# A helical minibinder against Bradyrhizobium RusA

An exposed tryptophan surrounded by charged side chains posed a mixed chemical problem: a binder had to cover a nonpolar patch while leaving the nearby charges paired or in water. The site lay on the crossover junction endodeoxyribonuclease RusA from Bradyrhizobium, and the binder had 63 residues.

Target sequence: MIVVTLPFPPSTNNLFINTSRGRIRSSKYDQWATEAGWELLRQRPAKAIGPVSLIFEFEAGKDKRKRDITNLLKAPEDLLVKHGIIEADDNTIVQSISANWNAEVTGVRIAIKPLQGNASHGSGTQQPA

Starting binder: QHSAEEILDALVEMMYRIMKRFLREAKENDGEDDDEYRRIHRFLDAMQELFVELRNEADEEQQ

Predicted structure:
Amino acid sequence: MIVVTLPFPPSTNNLFINTSRGRIRSSKYDQWATEAGWELLRQRPAKAIGPVSLIFEFEAGKDKRKRDITNLLKAPEDLLVKHGIIEADDNTIVQSISANWNAEVTGVRIAIKPLQGNASHGSGTQQPA
Amino acid sequence: QHSAEEILDALVEMMYRIMKRFLREAKENDGEDDDEYRRIHRFLDAMQELFVELRNEADEEQQ
Repeated sequence: MIVVTLPFPPSTNNLFINTSRGRIRSSKYDQWATEAGWELLRQRPAKAIGPVSLIFEFEAGKDKRKRDITNLLKAPEDLLVKHGIIEADDNTIVQSISANWNAEVTGVRIAIKPLQGNASHGSGTQQPA
Repeated sequence: QHSAEEILDALVEMMYRIMKRFLREAKENDGEDDDEYRRIHRFLDAMQELFVELRNEADEEQQ
């Protein structure tokens, strides 16, 4: 099981802003993505191959705002794909997502569980990876 | 003796510290709109992408 800890992410509705030049990434998203990306490189997580389950734990009480937890998933998930920690964010790879608030977490903690038995089309013989 | 992996780890730690100082200074001074801020930010992003590629290439050579 792979565990990473990242800064608390921006909400999905705060990732982009509209300007006269068109739609661009917000400065809040840019700053988060830069910091979180270097944090991933510093943590050196193993890379999951094949299908995974994701468990997100967000810092409870980060601020006084009322937040929709599902709006916090996109930025971290995209970053995991960009760094190759998971292969993709579609249904062939991400089999399940759970998300919780946790008072003992700073930022966001993401547990990446490779599905046991990377058993593809095995012939019935089991082979250690 | 230091492996290539240990050297990369030390470089990542150094770049992480530079990034943290840069983001702190930008936050303090509303410097997000000047050309120097944008140039440094692009540099940090380019270095991040480079290190991601270096680690991905190492993993692929395992084949």

Two binder helices lay against the target helix bearing W38 and L41. All structures and effects on binding were computed, by predicting each complex and judging its interface, and none was measured. Each variant was made from, and compared with, the best design so far. Swapped positions always belong to the binder.

## The tryptophan patch and its charged rim

The first variant swapped M to P at position 19, L to I at position 23 and F to W at position 51. M19 and F51 had packed against target W38, and L23 against target Q31 and E35. Predicted affinity fell, and no reliable pose emerged. Proline, which lacks a backbone amide hydrogen, may have disrupted the first helix.

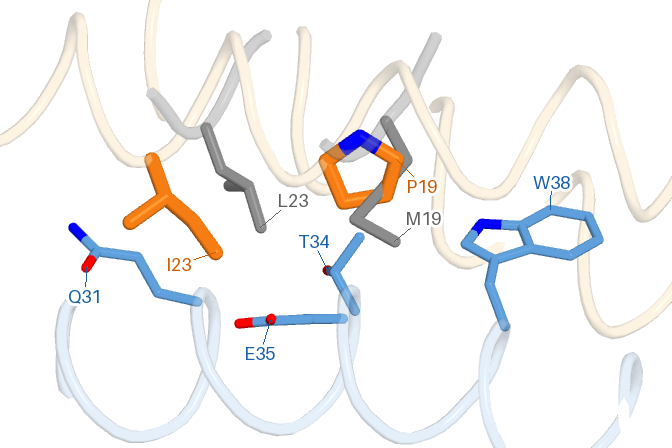
Swaps M to P at position 19 and L to I at position 23 (old side chains gray, new orange), with target Q31, E35 and W38 (blue). Dashes in these pictures mark polar contacts in a single prediction; the text counts only contacts that most of the models share.

Next came K to E at position 20, E to D at position 49, R to G at position 55 and D to N at position 59. K20, E49 and D59 had formed salt bridges with target E35, K82 and K47, respectively, while R55 hydrogen-bonded to the backbone of target L41. The variant ranked lower. Its placement was uncertain, but reversing the charge beside target E35 plausibly caused repulsion.

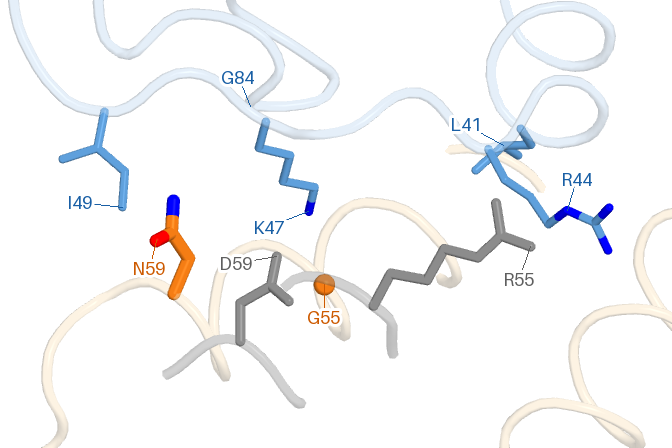
Swaps R to G at position 55 and D to N at position 59, with target L41, R44 and K47.

L to Q at position 23 and L to R at position 44 replaced leucines lying against target Q31, T34 and E35. Computed binding went down sharply. No dependable contacts could be assigned, though burying a charged arginine would probably be costly.

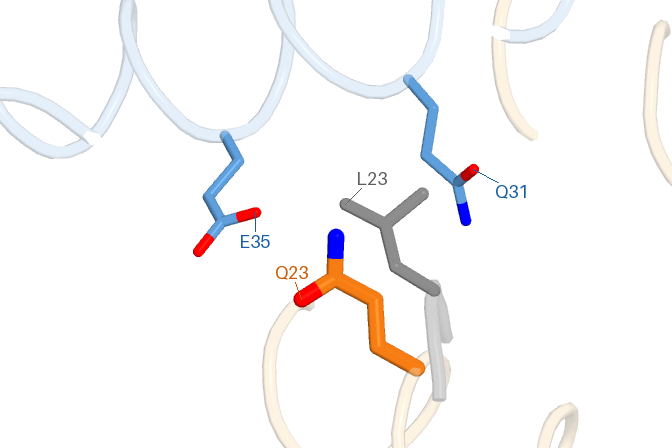
L to Q at position 23, beside target Q31 and E35.

Another variant combined D to E at position 9, V to Y at position 12 and E to I at position 32. D9 had paired with target R44, V12 had nestled among target W38, L41 and R42, and loop residue E32 had hydrogen-bonded to target S27 and Q31. The calculation strongly disfavored it. The pose was unresolved; tyrosine may have been too large for the valine's niche.

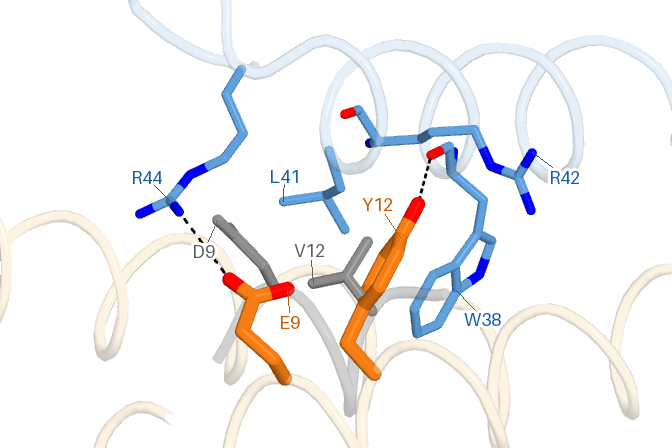
V to Y at position 12 and D to E at position 9, with target W38, L41, R42 and R44.

E to Q at position 13, Y to F at position 16, K to I at position 20 and Y to V at position 37 followed. E13 and K20 had paired with target R42 and E35, Y16 had hydrogen-bonded to target E39, and Y37 had grazed target Q31. These swaps were expected to hurt. No trustworthy pose was found, perhaps because several charged target residues lost their partners together.

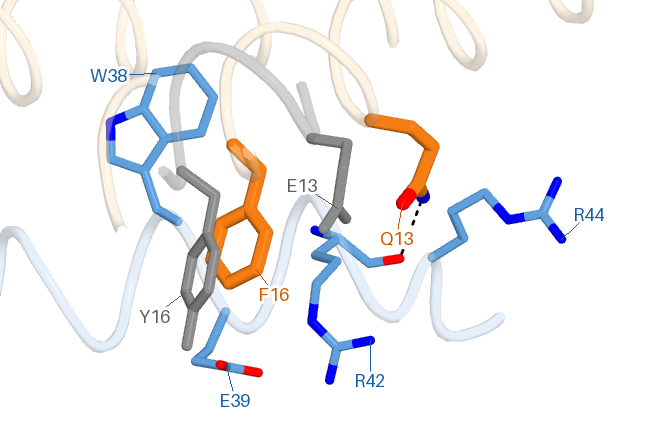
Y to F at position 16 and E to Q at position 13, with target W38, E39 and R42.

V to W at position 12, Y to Q at position 16 and F to M at position 51 each replaced a residue packed against target W38. Predicted affinity fell steeply, and the binder could not be placed reliably. Crowding at position 12 and loss of the ring at position 16 were both plausible causes.

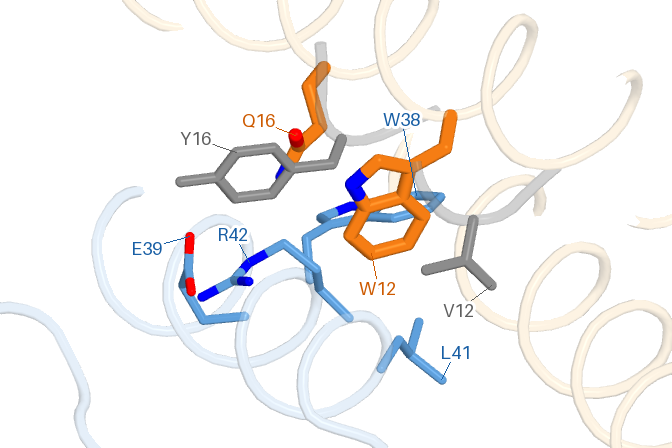
V to W at position 12 and Y to Q at position 16, with target W38, E39, L41 and R42.

On the rim, K to N at position 20 and N to Y at position 56 altered the salt-bridge partner of target E35 and a hydrogen-bond partner of target K47. Computed binding went down. The new geometry was uncertain, but losing either polar contact could have contributed.

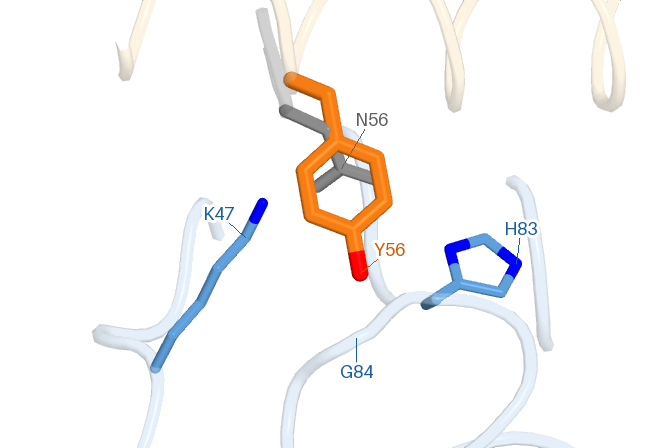
N to Y at position 56, near target K47, H83 and G84.

The next variant carried D to E at position 9, F to P at position 51, N to M at position 56 and D to N at position 59. D9 had engaged target R44, F51 target W38 and L41, and the other two target K47. It ranked lower and gave no clear pose. Proline may have distorted the second helix.

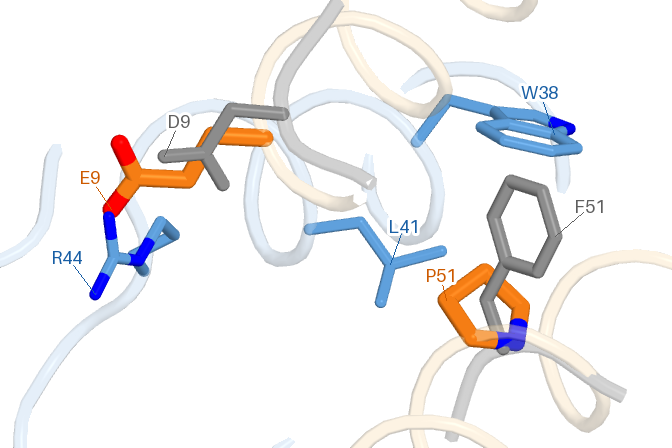
F to P at position 51 and D to E at position 9, laid onto the earlier design's pose, with target W38, L41 and R44.

## Opposite target W38, E39 and R42

Y to E at position 16 was paired with D to H at position 45. Y16 had lain against target W38, E39 and R42, and D45 had hydrogen-bonded to target T34. The pair was strongly disfavored. Although no pose was dependable, a carboxylate beside target E39 would probably be repelled.

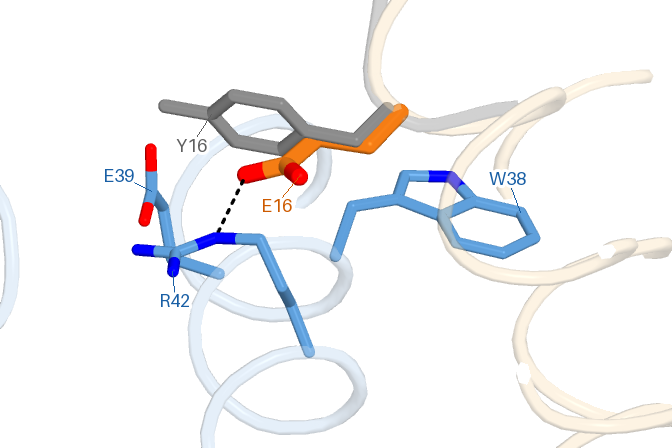
Y to E at position 16, with target W38, E39 and R42.

Y to K at position 16 came with D to E at position 9 and L to P at position 23, changing partners of target E39, R44 and E35, respectively. Computed binding dropped a long way, leaving the contacts undefined. Lysine could in principle pair with target E39, but the missing ring or the proline within a helix may have outweighed that.

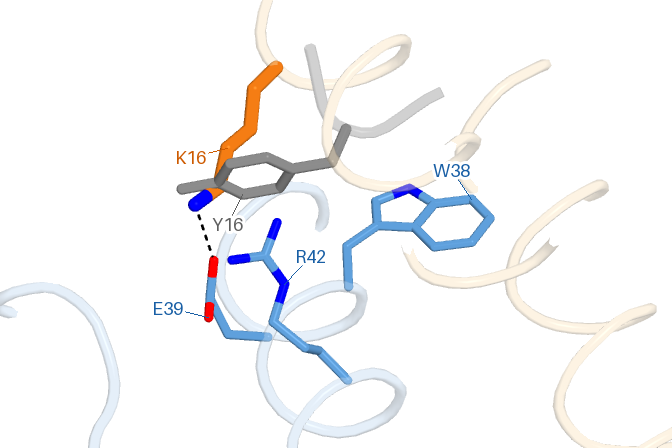
Y to K at position 16, with target W38, E39 and R42.

Y to L at position 16 was then combined with E to G at position 5 and E to Q at position 32. E5 had formed a salt bridge with target R44, and E32 hydrogen bonds with target S27 and Q31. Predicted affinity fell, so the starting binder remained the best design so far. L16 still touched target W38 and E39 but lost the hydrogen bond and the contact with target R42, while G5 and Q32 made little or no contact. Nonpolar bulk alone may not have replaced tyrosine.

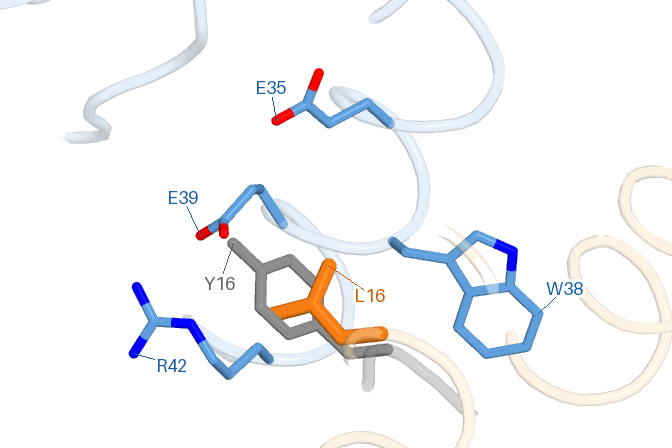
Y to L at position 16, with target E35, W38, E39 and R42.

## Along the binder's second helix

M to A at position 47 and Q to N at position 48 shortened two neighbors of target W38. Q48 had also hydrogen-bonded to target H83 and the backbone of target T34. The variant ranked higher and became the best design so far. A47 still touched target W38, and N48 bonded to the backbone of target G37. Shorter side chains may have let the helices fit more closely.

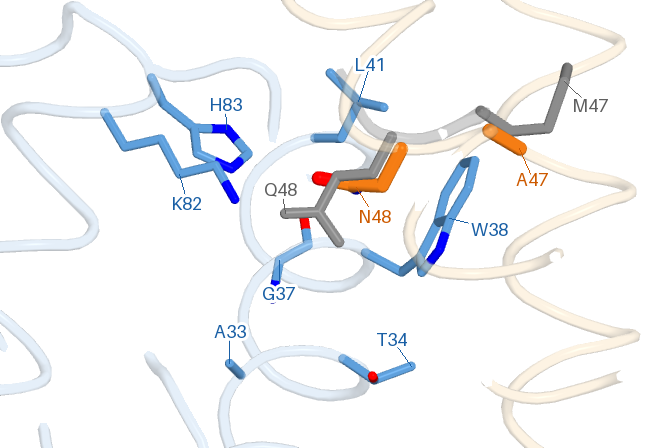
Q to N at position 48 and M to A at position 47, with target T34, G37, W38 and H83.

H to R at position 41, R to Y at position 55 and N to A at position 56 were tried on that background. H41 had contacted target D30, Q31 and T34, R55 had sat close to target R44, and N56 had hydrogen-bonded to target K47. Computed binding went up, and all three were kept. R41 lay against target D30 and T34, Y55 covered target L41 and R44, and A56 only brushed target K47. Relief of repulsion between binder R55 and target R44 was one likely contribution.

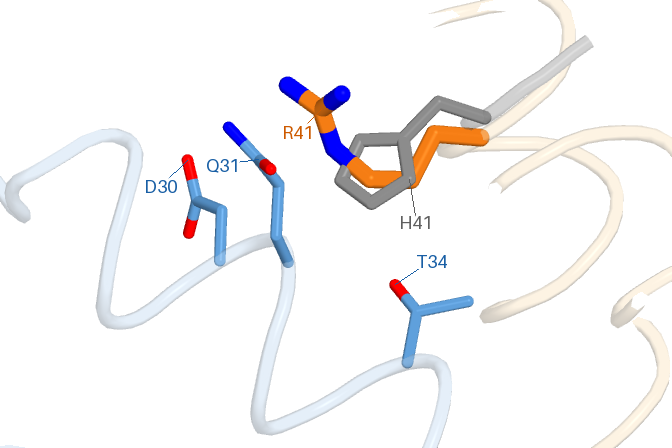
H to R at position 41, with target D30, Q31 and T34.

L to E at position 23, F to W at position 51 and V to M at position 52 came next. L23 had touched target E35, F51 target W38 and L41, and V52 target H83. Predicted affinity fell sharply. M52 additionally reached target L40 and L41, but E23 made only glancing contacts, and both W51 and binder V12 lost target W38. Repulsion from target E35, or added bulk wedging the helices apart, could explain this.

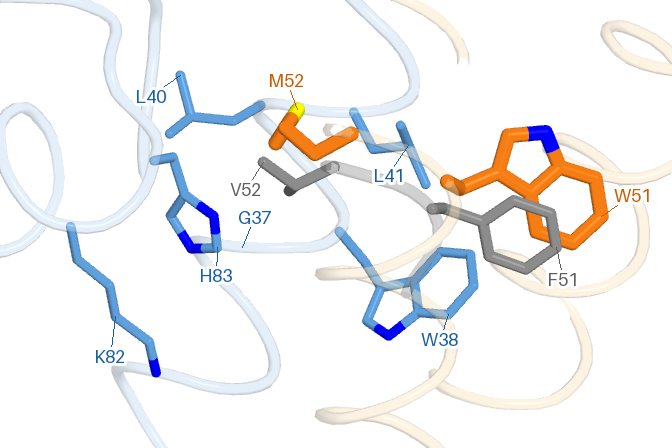
V to M at position 52 and F to W at position 51, with target W38, L40, L41 and H83.

Another variant joined V to T at position 12, N to Y at position 48, Y to M at position 55 and A to D at position 56. V12 and Y55 had flanked target L41, N48 had bonded to target G37 and H83, and A56 had skimmed target K47. It ranked far lower. T12 and M55 kept the same neighbors and D56 gained a salt bridge to target K47, but Y48 lacked the backbone bond, and binder R41 and L44 lost their packing against target T34. The larger ring may have displaced the helix.

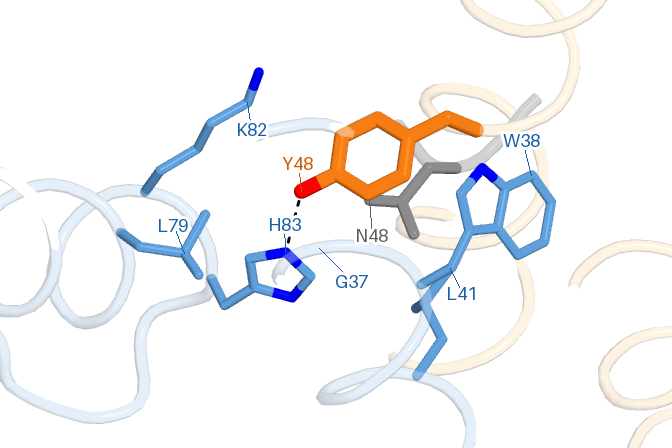
N to Y at position 48, with target G37, W38, L41 and H83.

## Both helices and the interface edges

E to D at position 13, F to L at position 43, D to G at position 45 and F to T at position 51 were made together. E13 had paired with target R42, F43 had no stable contact, D45 had bonded to target T34, and F51 had covered target W38 and L41. The calculation favored the set, which was carried forward. D13 switched to target R44, L43 stayed out of contact, and G45 scarcely reached target T34. T51 retained target L41, which binder V52 now also touched. Reduced bulk again may have improved the fit.

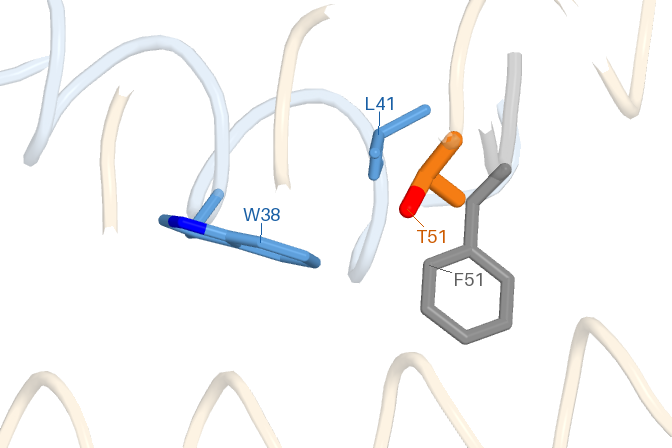
F to T at position 51, with target W38 and L41.

Then came D to N at position 9, L to M at position 23, R to L at position 38 and D to E at position 59. D9 and D59 had paired with target R44 and K47, L23 had touched target E35, and R38 had no lasting contact. Predicted affinity rose, and the swaps were retained. N9 traded its salt bridge for a hydrogen bond to target R44, M23 lay against target Q31 and T34, L38 grazed target S27, and E59 kept its salt bridge. Binder E32 and R41 gained hydrogen bonds to target Q31 and S27, so several contacts may have shared the credit.

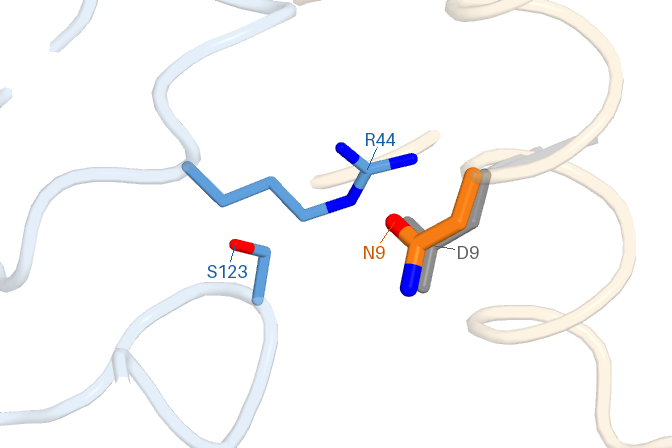
D to N at position 9, with target R44 and S123.

A to E at position 10, M to N at position 19 and E to D at position 49 followed. M19 had packed against target E35 and W38, whereas A10 and E49 had only brushed target R44 and R25. Computed binding went down. E10 found no steady partner, D49 paired with target K82, and N19 kept target W38 but lost target E35. Weaker nonpolar packing probably outweighed the new salt bridge.

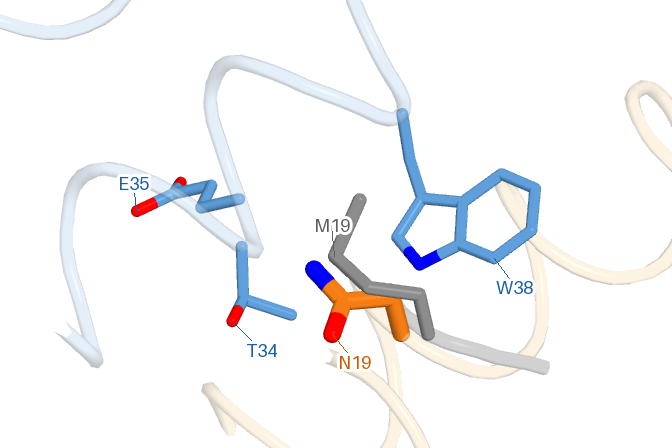
M to N at position 19, with target T34, E35 and W38.

## The whole interface

The best design overall was the variant that introduced N9, M23, L38 and E59, on top of D13, R41, L43, G45, A47, N48, T51, Y55 and A56. It ranked far above the start, and its interface was predicted with confidence.

Final binder: QHSAEEILNALVDMMYRIMKRFMREAKENDGEDDDEYLRIRRLLGAANELTVELYAEAEEEQQ

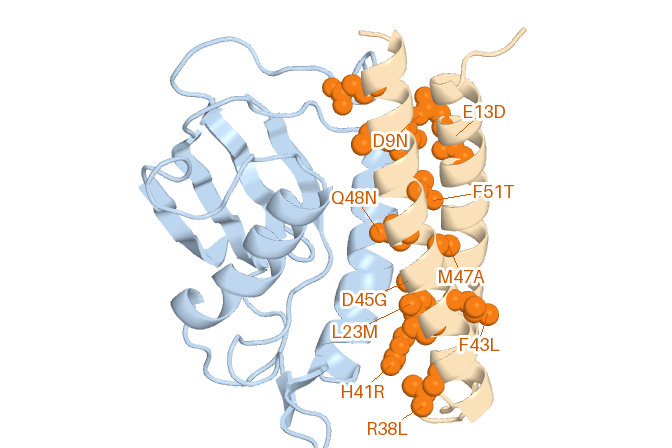
The final complex, with the target pale blue, the binder pale orange and side chains that differ from the start as orange spheres.

Because swaps always came in groups, preferences at single positions remained inferences. On the binder's first helix, the predictions favored a largely nonpolar face over target W38, L41 and their neighbors: compact V12, flexible M15, M19 and M23, and Y16, which offered both a ring and a hydrogen bond to target E39. On the second helix, they favored L44 followed by short side chains at positions 47, 48, 51 and 52, with Y55 over target L41. At the rim, they favored complementary polar groups: binder N9 and D13 for target R44, binder K20 for target E35 and E39, binder R41 for target D30, and binder E59 for target K47.

The predictions disfavored variants that put proline in a helix, replaced V12, Y16, M19 or K20, added bulk at positions 48, 51 or 52, placed arginine at position 44, or set acidic side chains opposite target E35 and E39.